Fitting a minibinder to a winged helix-turn-helix regulator

The site on this winged helix-turn-helix transcriptional regulator, from the Terrabacteria group, poses a mixed chemical problem. Leucine, isoleucine and valine side chains lie among charged groups and exposed backbone, so a binder has to cover nonpolar surface without leaving polar atoms buried and unpaired. Every structure and outcome here is a computed prediction, not a laboratory measurement.

Target sequence: MAPTTSPPVEAGTAADEPAPVGTHVPGALVLLTRLGRQVYRDATEDLLGMGLKQFVVLNQLREDVGTPQQRLAEHLCLGANILVLLLNGVESAGWAERRRDPADRRRHLVHRTPAGTAALARAEQAMDSVEDLVLGHLSPDERATLRALLARALGD

Starting minibinder, 63 residues: RSARRSFLSQFMYQEFLREALRDGNGYIVRVVAEEFDSPEEFEEFLYEHFDPDEARELLRLAQ

Here is the predicted structure of the unmutated complex.
């Protein structure tokens, strides 16, 4: 072993070498997960006037057309019991209501109420400041590009 | 089953579990646990997303 650092053939002792093959930038899905966690941290109930889970479900509802409860469960990837807890929350706040499906009384349709639409609109305005916190490193043009790519990936 | 483990559903589980911690509501914890294939998967989820003290309290509440 030479006492001085030598060219790249040296066991166990660091030499200047390129980054190892196989070092990766995290994949897009890992990055989306990290961004989503940041949104959940920053989108507080005090800021939005509602819980974030309530914000998410109200966004899936319409005032003018009922949404089948099963479709909500499938879209949100939730089991029936969790969905019932979620719907109980928004219904008790007066933001949604369940009605029997006139075509099949065994099914429920979920409507957003006018109060729910107003609450959602206020939360959406507050969410603009969350976007600034989460995407603060992106320019307005970069945010627009990101939005377009995400919408396309979701099939919107 | 894999649909229940999507990003959105996992967010919902965490929000309900934070509510359950705040309120001491073991019923919510048990309902969330039903979304997992096994108690072991549920326990792994808790330690992944919550501090160890919080995870232990959630497990205690579920009893």
């Amino acid at each position: 072993m030479a006492p001085t650092t030598s060219p790249p053939v040296e066991a166990g002792t660091a030499a200047d070498e390129p980054a190892p093959v196989g070092t990766h930038v995290p994949g897009a899905l890992v990055l989306l997960t990290r961004l989503g966690r940041q949104v959940y941290r920053d989108a507080t109930e005090d800021l939005l006037g509602m819980g974030l889970k309530q914000f998410v479900v109200l966004n899936q509802l319409r005032e003018d057309v009922g949404t089948p409860q099963q479709r909500l469960a499938e879209h949100l990837c939730l089991g029936a019991n969790i969905l019932v807890l979620l719907l109980n929350g928004v219904e008790s706040a007066g933001w949604a209501e369940r009605r029997r499906d006139p075509a099949d009384r065994r099914r429920h349709l979920v409507h957003r109420t006018p109060a729910g639409t107003a609450a959602l609109a206020r939360a959406e305005q507050a969410m603009d400041s969350v976007e600034d916190l989460v995407l603060g490193h992106l320019s307005p043009d970069e945010r627009a590009t990101l939005r377009a790519l995400l919408a396309r990936a979701l099939g919107d | 089953r894999s649909a229940r483990r999507s990003f959105l559903s996992q967010f919902m589980y965490q929000e309900f579990l934070r509510e359950a911690l705040r309120d001491g509501n073991g019923y919510i914890v048990r309902v969330v646990a039903e979304e997992f294939d096994s108690p072991e998967e549920f326990e792994e989820f808790l330690y992944e997303h919550f501090d160890p003290d919080e995870a232990r309290e959630l497990l205690r509440l579920a009893q």

At the start, the binder's first helix supplies most of the interface. Its Phe11, Met12, Glu15 and Phe16 surround target Lys53, and its Glu19 forms a salt bridge with that lysine. From the second helix, Val31, Glu34 and Glu35 meet the target around Gly79, Asn81 and Ile82.

Trial 1 introduces p.Ala3Trp, p.Val32Trp and p.Glu35Thr. In this variant, predicted recognition of the target is far poorer than in the starting design, which is kept. No reliable pose emerges. Binder Glu35 normally hydrogen-bonds to the backbone of target Gly79 and rests on Ile82, and threonine may be too short to do so. The tryptophans also add bulk where small residues only graze the target.

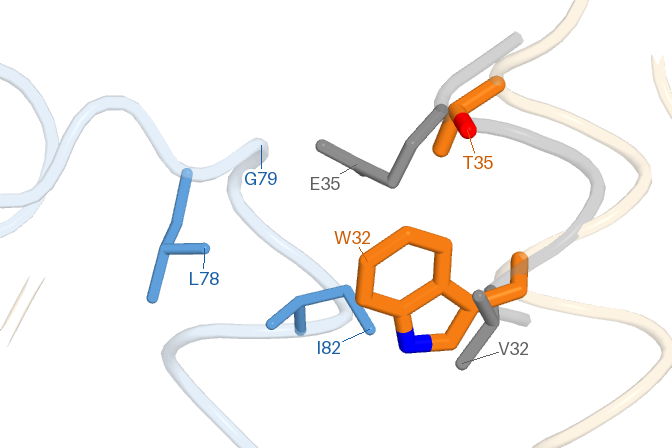
Substitutions p.Glu35Thr and p.Val32Trp are laid onto the earlier pose, with old side chains gray, new ones orange, and target Leu78, Gly79 and Ile82 blue. Throughout, dashed lines are the polar contacts of just the one model drawn; some don't hold up in repeat predictions, and the text doesn't count them.

Trial 2 makes p.Met12Ile and p.Phe16Tyr in the first helix. Provided both are present, the binder's hold on the target is predicted to tighten, and this becomes the best design so far. Tyr16 keeps the ring's contacts with target Lys53, Ile82, Leu85 and Leu86 and adds hydrogen bonds to the backbone of both leucines. Ile12 retains target Lys53 and Leu78 but gives up Val56 and Leu86. Binder Leu8 shifts from target Leu76 to Val56, and binder Glu15 gains a hydrogen bond to the target's Leu52 backbone. The new polar anchors plausibly explain the gain, though neither substitution is tested alone.

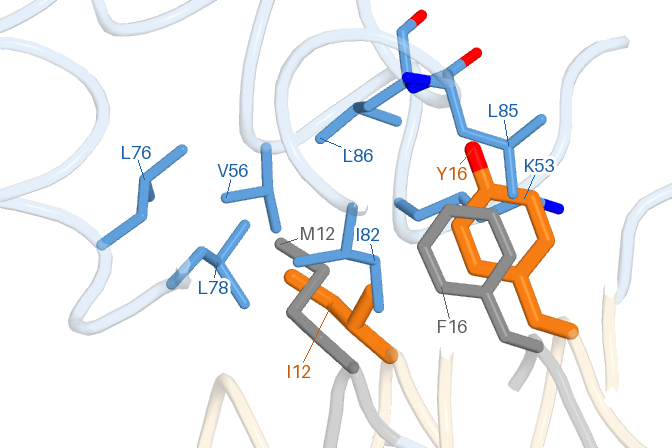
Substitutions p.Phe16Tyr and p.Met12Ile appear with target Lys53, Leu78, Ile82, Leu85 and Leu86.

Trial 3 pairs p.Ser6Leu with p.Ile12Trp. Modelled recognition of the target is much poorer, and the binder cannot be placed with confidence. Before the change, its loop residue Ser6 touches target Cys77, while Ile12 sits against target Lys53 and Leu78, where an indole may be too large.

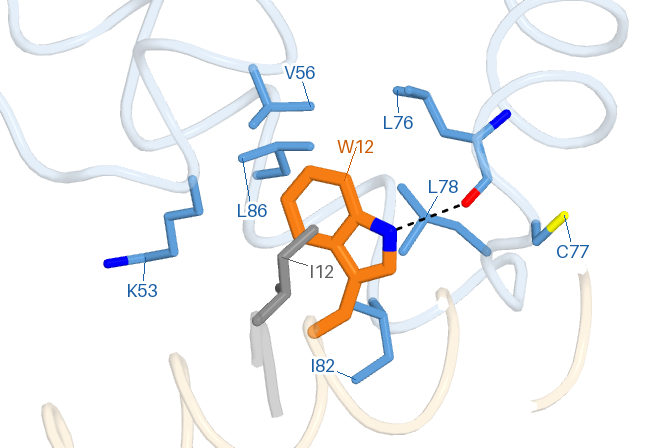
Substitution p.Ile12Trp is shown among target Lys53, Val56, Leu76 and Leu78.

Trial 4 combines p.Ser9Gln, p.Ile12Val and p.Glu15Met. Assuming the binder acquires these, the complex is expected to be far less stable. Its geometry is uncertain, but methionine cannot reproduce Glu15's salt bridge to target Lys53 and is a poor replacement in its hydrogen bonds to the Leu52 and Lys53 backbone. Altered packing near target Cys77 and Leu78 may also contribute.

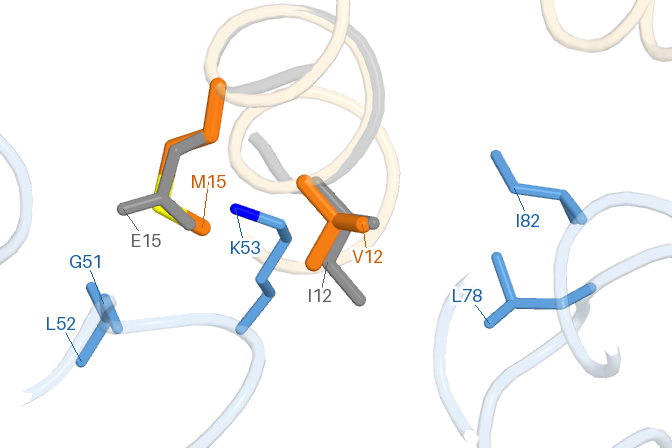
Substitutions p.Glu15Met and p.Ile12Val are laid onto the earlier pose beside target Gly51, Leu52, Lys53 and Leu78.

Trial 5 tests p.Tyr16Val and p.Glu35Leu. With these in place, predicted binding falls sharply, leaving no dependable pose. Both original side chains hydrogen-bond to target backbone, Tyr16 at Leu85 and Leu86 and Glu35 at Gly79. Hydrocarbon replacements cannot, so each of the two helices probably loses an anchor.

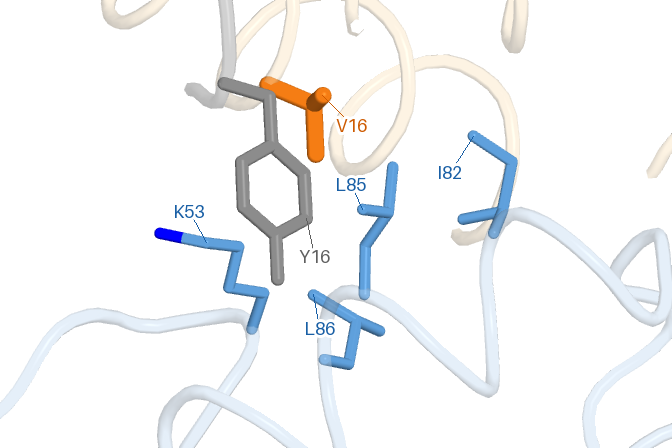
Substitution p.Tyr16Val appears with target Lys53, Ile82, Leu85 and Leu86.

Trial 6 makes p.Tyr16Ile and p.Glu19Gln. Between this variant and the best design so far, the better predicted binder is the latter, by a wide margin. Ile16 still touches target Lys53, Ile82 and Leu86 but loses Leu85 and the backbone hydrogen bonds. Neutral Gln19 gives up the salt bridge to target Lys53, and binder Glu34 releases target Asn81. The remaining nonpolar packing apparently cannot compensate.

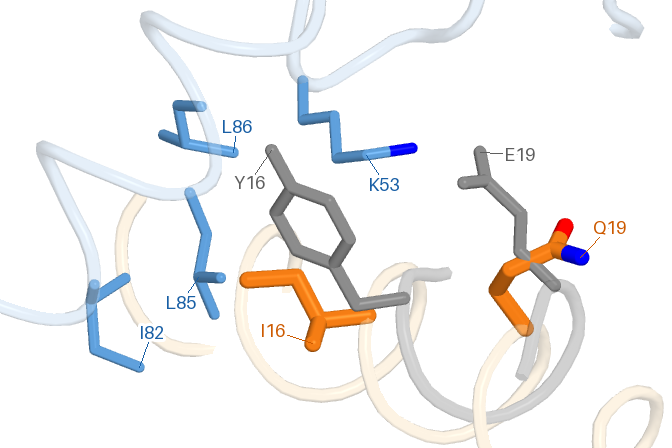
Substitutions p.Tyr16Ile and p.Glu19Gln are shown with target Lys53, Ile82, Leu85 and Leu86.

Trial 7 introduces p.Leu8Met and p.Glu15Thr. In this variant, computed recognition is far poorer than in the best design so far. Met8 keeps target Val56 and adds Leu76, but Thr15 merely touches target Lys53, without the salt bridge or backbone hydrogen bonds. Binder Ile12 also loses that lysine. Removing the carboxylate is the likelier cause.

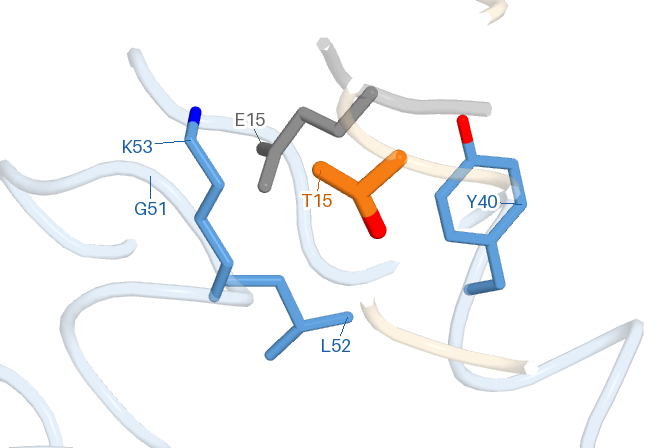
Substitution p.Glu15Thr appears with target Tyr40, Gly51, Leu52 and Lys53.

Trial 8 combines p.Phe7Arg, p.Ile12Val and p.Glu15Lys. Provided all are present, the binder's hold is expected to loosen greatly. No trustworthy pose is available, but Lys15 would put a positive charge where an acid pairs with target Lys53, which suggests repulsion. Arg7 also replaces a ring that lies along target Thr33, Gly36, Arg37 and Tyr40.

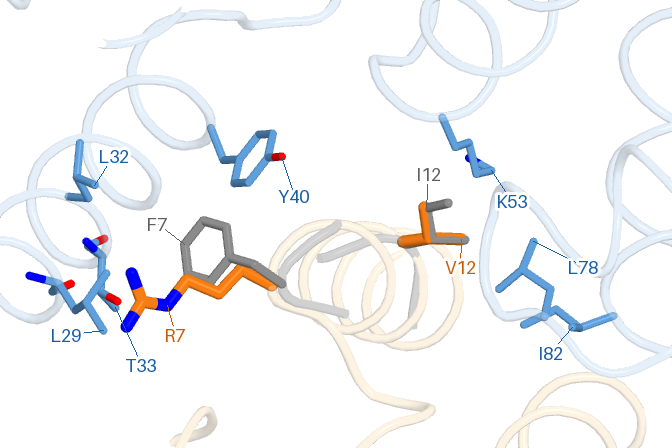
Substitutions p.Phe7Arg and p.Ile12Val are laid onto the earlier pose near target Thr33, Tyr40, Lys53 and Leu78.

Trial 9 pairs p.Ile12Met with p.Val31Trp. Predicted recognition is much poorer in this variant, and its placement is unresolved. Methionine fits position 12 in the starting design, so suspicion falls on the second helix. There Val31 lies against target Asn81 and Ile82, perhaps with too little room for tryptophan.

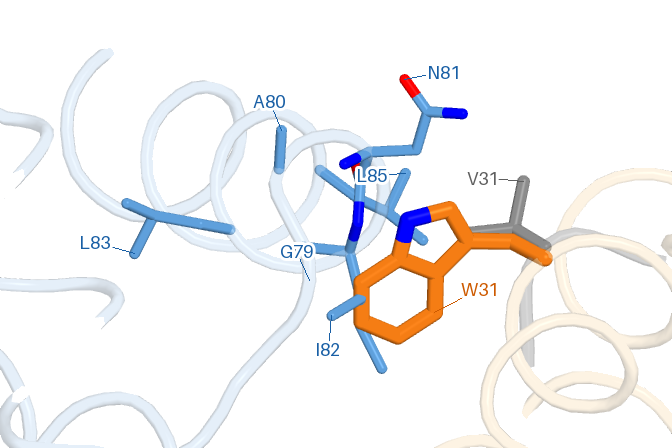
Substitution p.Val31Trp is laid onto the earlier pose beside target Asn81, Ile82 and Leu85.

Trial 10 makes p.Glu15Arg, p.Tyr16Phe and p.Glu35Met. Assuming the binder takes all three, the modelled complex is far less stable and has no convincing pose. The changes reverse the charge facing target Lys53 and remove the groups that bond to target backbone at Leu85, Leu86 and Gly79. Since the starting design docks with Phe16, the lost acids probably matter more.

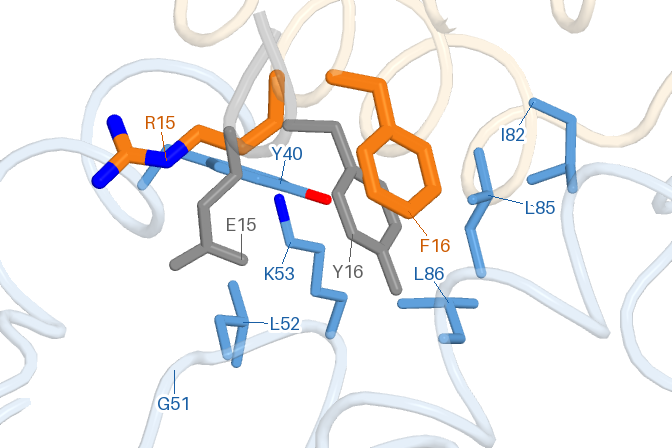
Substitutions p.Tyr16Phe and p.Glu15Arg appear with target Leu52, Lys53, Leu85 and Leu86.

Trial 11 tests p.Tyr16Leu and p.Glu48Asp. With both in place, predicted binding falls. Like isoleucine, Leu16 keeps target Lys53, Ile82 and Leu86 but loses Leu85 and the backbone hydrogen bonds. Glu48, in the binder's third helix, only brushes target Arg37 and Asp48 makes no lasting contact, so the missing tyrosine is the more plausible explanation.

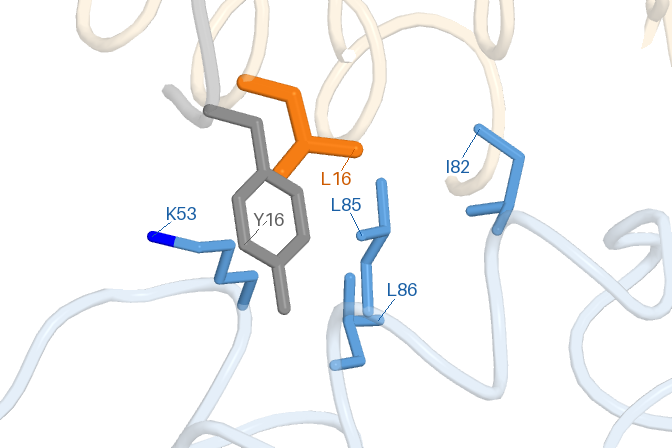
Substitution p.Tyr16Leu is shown with target Lys53, Ile82, Leu85 and Leu86.

Trial 12 combines p.Phe11Val, p.Tyr16Glu and p.Glu48Asp. Of this variant and the best design so far, the latter is predicted to bind better. Glu16 forms a salt bridge to target Lys53, but binder Glu15 loses its own, and the tyrosine's nonpolar contacts and hydrogen bonds disappear. Val11 hardly reaches target Leu52, whereas phenylalanine covers both it and Tyr40. Asp48 again has no stable partner. The added acid seems to compete for the lysine.

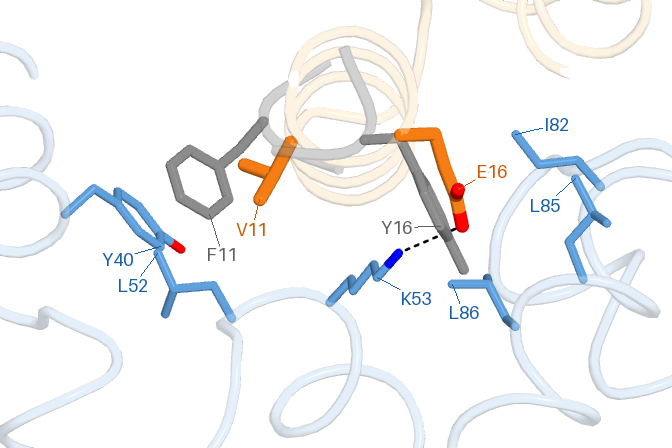
Substitutions p.Tyr16Glu and p.Phe11Val appear with target Tyr40, Leu52, Lys53 and Ile82.

Trial 13 introduces p.Phe11Ile, p.Glu15Asp and p.Glu34Gly. In this variant, predicted recognition improves over the best design so far, and all three substitutions are carried forward. Ile11 keeps target Tyr40 and Leu52 and adds Val56. The shorter Asp15 preserves the salt bridge and backbone hydrogen bonds. Binder Leu8 and Ile12 both gain target Leu76, and Ile12 also reaches Val56. Closer seating of the first helix may outweigh the hydrogen bond to target Asn81 that is lost with Gly34.

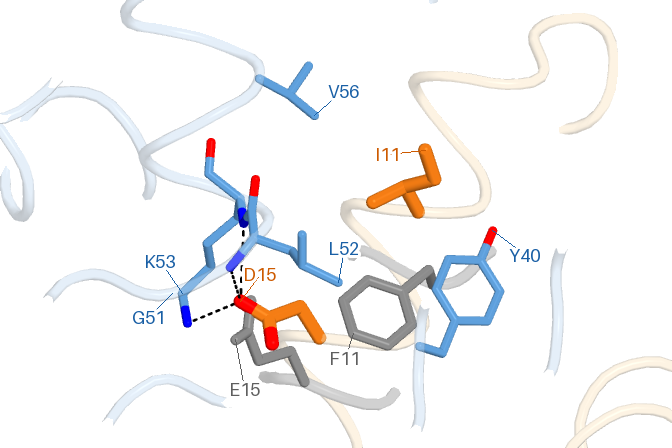
Substitutions p.Glu15Asp and p.Phe11Ile are shown with target Tyr40, Gly51, Leu52, Lys53 and Val56.

Trial 14 makes p.Ala3Pro, p.Leu8Tyr and p.His49Arg. Provided these are present, the binder's predicted hold stays about the same, and they are not kept. Tyr8 adds target His75 to Val56 and Leu76, while binder Ile12 loses Leu76, possibly an even trade. Binder positions 3 and 49 have little contact before or after.

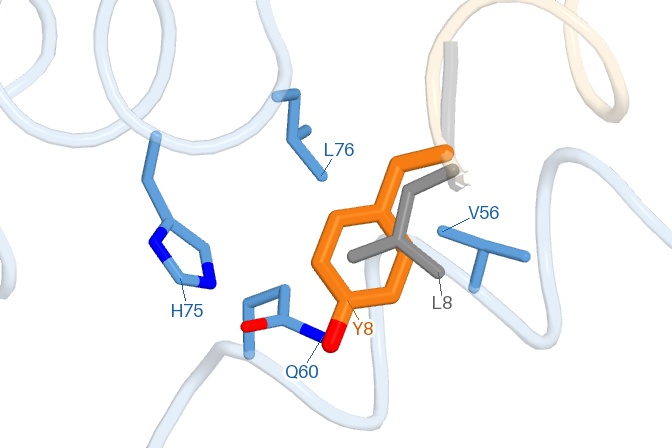
Substitution p.Leu8Tyr appears with target Val56, Gln60, His75 and Leu76.

Trial 15 pairs p.Ile11Leu with p.Gln14Glu. Modelled recognition is essentially intact, and the best design so far stands. Leu11 keeps target Tyr40 and Leu52 but not Val56, and Glu14 drops the glutamine's contact with Tyr40. Those lost contacts appear dispensable in this combination.

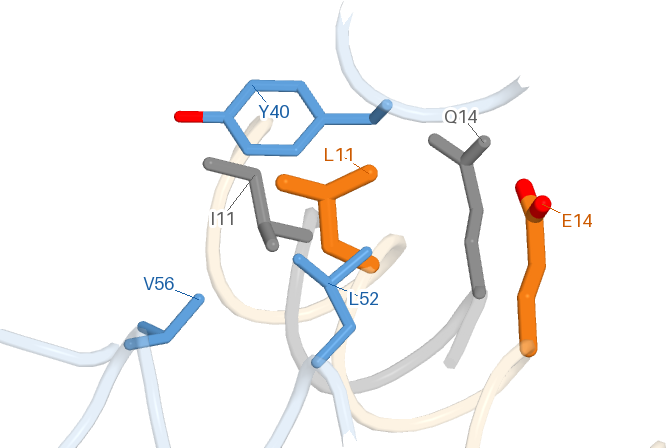
Substitutions p.Ile11Leu and p.Gln14Glu are shown with target Tyr40, Leu52 and Val56.

Trial 16 combines p.Ser6Thr, p.Asp15Gln and p.Glu35Arg. Assuming the binder acquires them, the complex is expected to be far less stable, with no well-defined arrangement. Glutamine can hydrogen-bond but lacks the charge that Asp15 offers target Lys53, and arginine is a poor stand-in for the acid at the target's Gly79 backbone. Either seems more disruptive than an added methyl group near target Cys77.

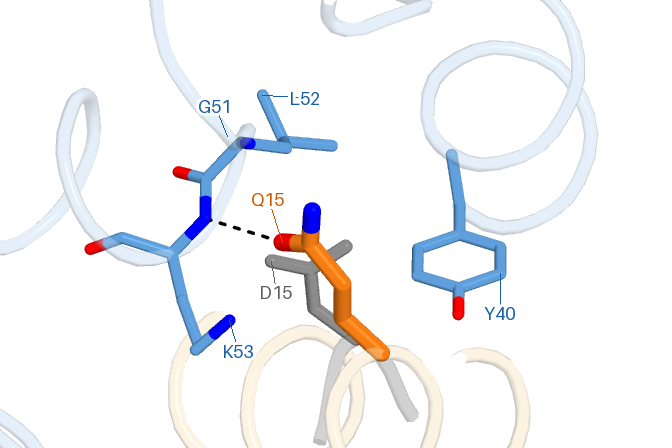
Substitution p.Asp15Gln appears with target Tyr40, Gly51, Leu52 and Lys53.

Trial 17 tests p.Ser6His, p.Leu8Tyr and p.Gln63Ala. With these in place, predicted binding stays roughly level, and none is adopted. Tyr8 extends to target Gln60 and His75, but His6 only skims Cys77 and binder Ile11 loses target Leu52. Binder position 63 makes no lasting contact either way. Wider coverage from position 8 again comes without a net gain.

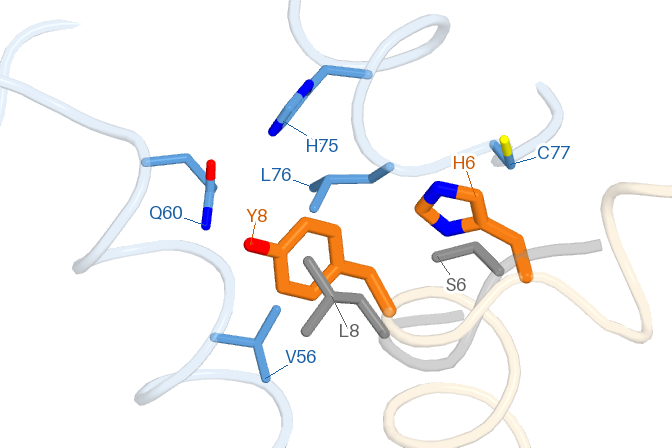
Substitutions p.Leu8Tyr and p.Ser6His are shown with target Val56, Gln60, His75, Leu76 and Cys77.

Trial 18 makes p.Phe7Tyr, p.Ser9Leu and p.Ile11Val. Between this variant and the best design so far, the latter is by far the better predicted binder. Val11 keeps target Val56 but loses Tyr40 and Leu52, and Tyr7 loses a faint contact with Tyr40. Leu9 adds target Leu78, yet binder Ser6, Ile12 and Tyr13 lose target Cys77, Leu76 and Leu78, respectively. Valine may be too small, and the larger Leu9 may displace its neighbours.

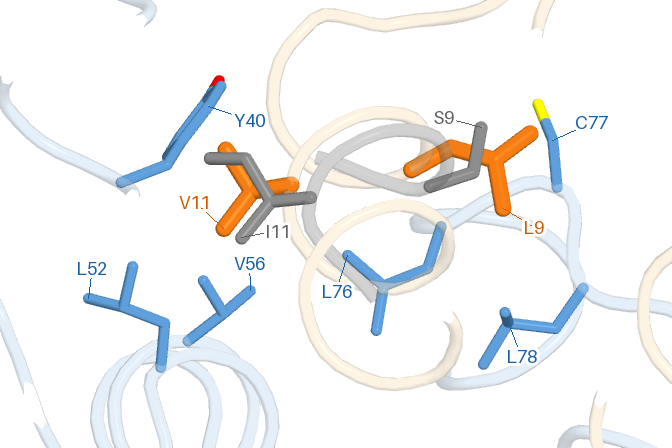
Substitutions p.Ile11Val and p.Ser9Leu appear with target Tyr40, Leu52, Val56, Cys77 and Leu78.

The best design overall comes from trial 13 and carries p.Phe11Ile, p.Met12Ile, p.Glu15Asp, p.Phe16Tyr and p.Glu34Gly. It is predicted to bind far better than the starting design, with a confidently modelled interface.

Final sequence: RSARRSFLSQIIYQDYLREALRDGNGYIVRVVAGEFDSPEEFEEFLYEHFDPDEARELLRLAQ

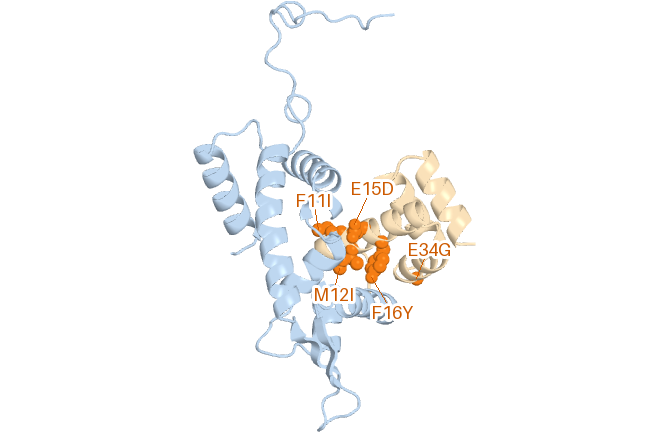
The whole final complex shows the target in pale blue and the binder in pale orange, with side chains that differ from the start as orange spheres.

Because substitutions always come in groups, the preferences at single positions are inferences. The predictions favor a first helix that combines nonpolar packing with polar groups aimed at target Lys53 and exposed backbone. Binder position 15 calls for an acid, aspartate or glutamate, which pairs with that lysine and bonds to the Leu52 and Lys53 backbone. Position 16 suits tyrosine, whose ring covers target Ile82, Leu85 and Leu86 while its hydroxyl reaches backbone. Binder Glu35, bonded to target Gly79, and Glu19, also paired with Lys53, appear worth keeping. Medium-sized nonpolar side chains complete the core, with isoleucine or leucine at binder position 11 against target Tyr40 and Leu52, and isoleucine at 12 against target Val56, Leu76 and Leu78. Binder position 8 accepts leucine or tyrosine, and 34 can do without its hydrogen bond.

The predictions disfavor binders that neutralize or reverse the acids at 15 and 35, replace Tyr16, shrink 11 or 12 to valine, or put tryptophan at 12, 31 or 32.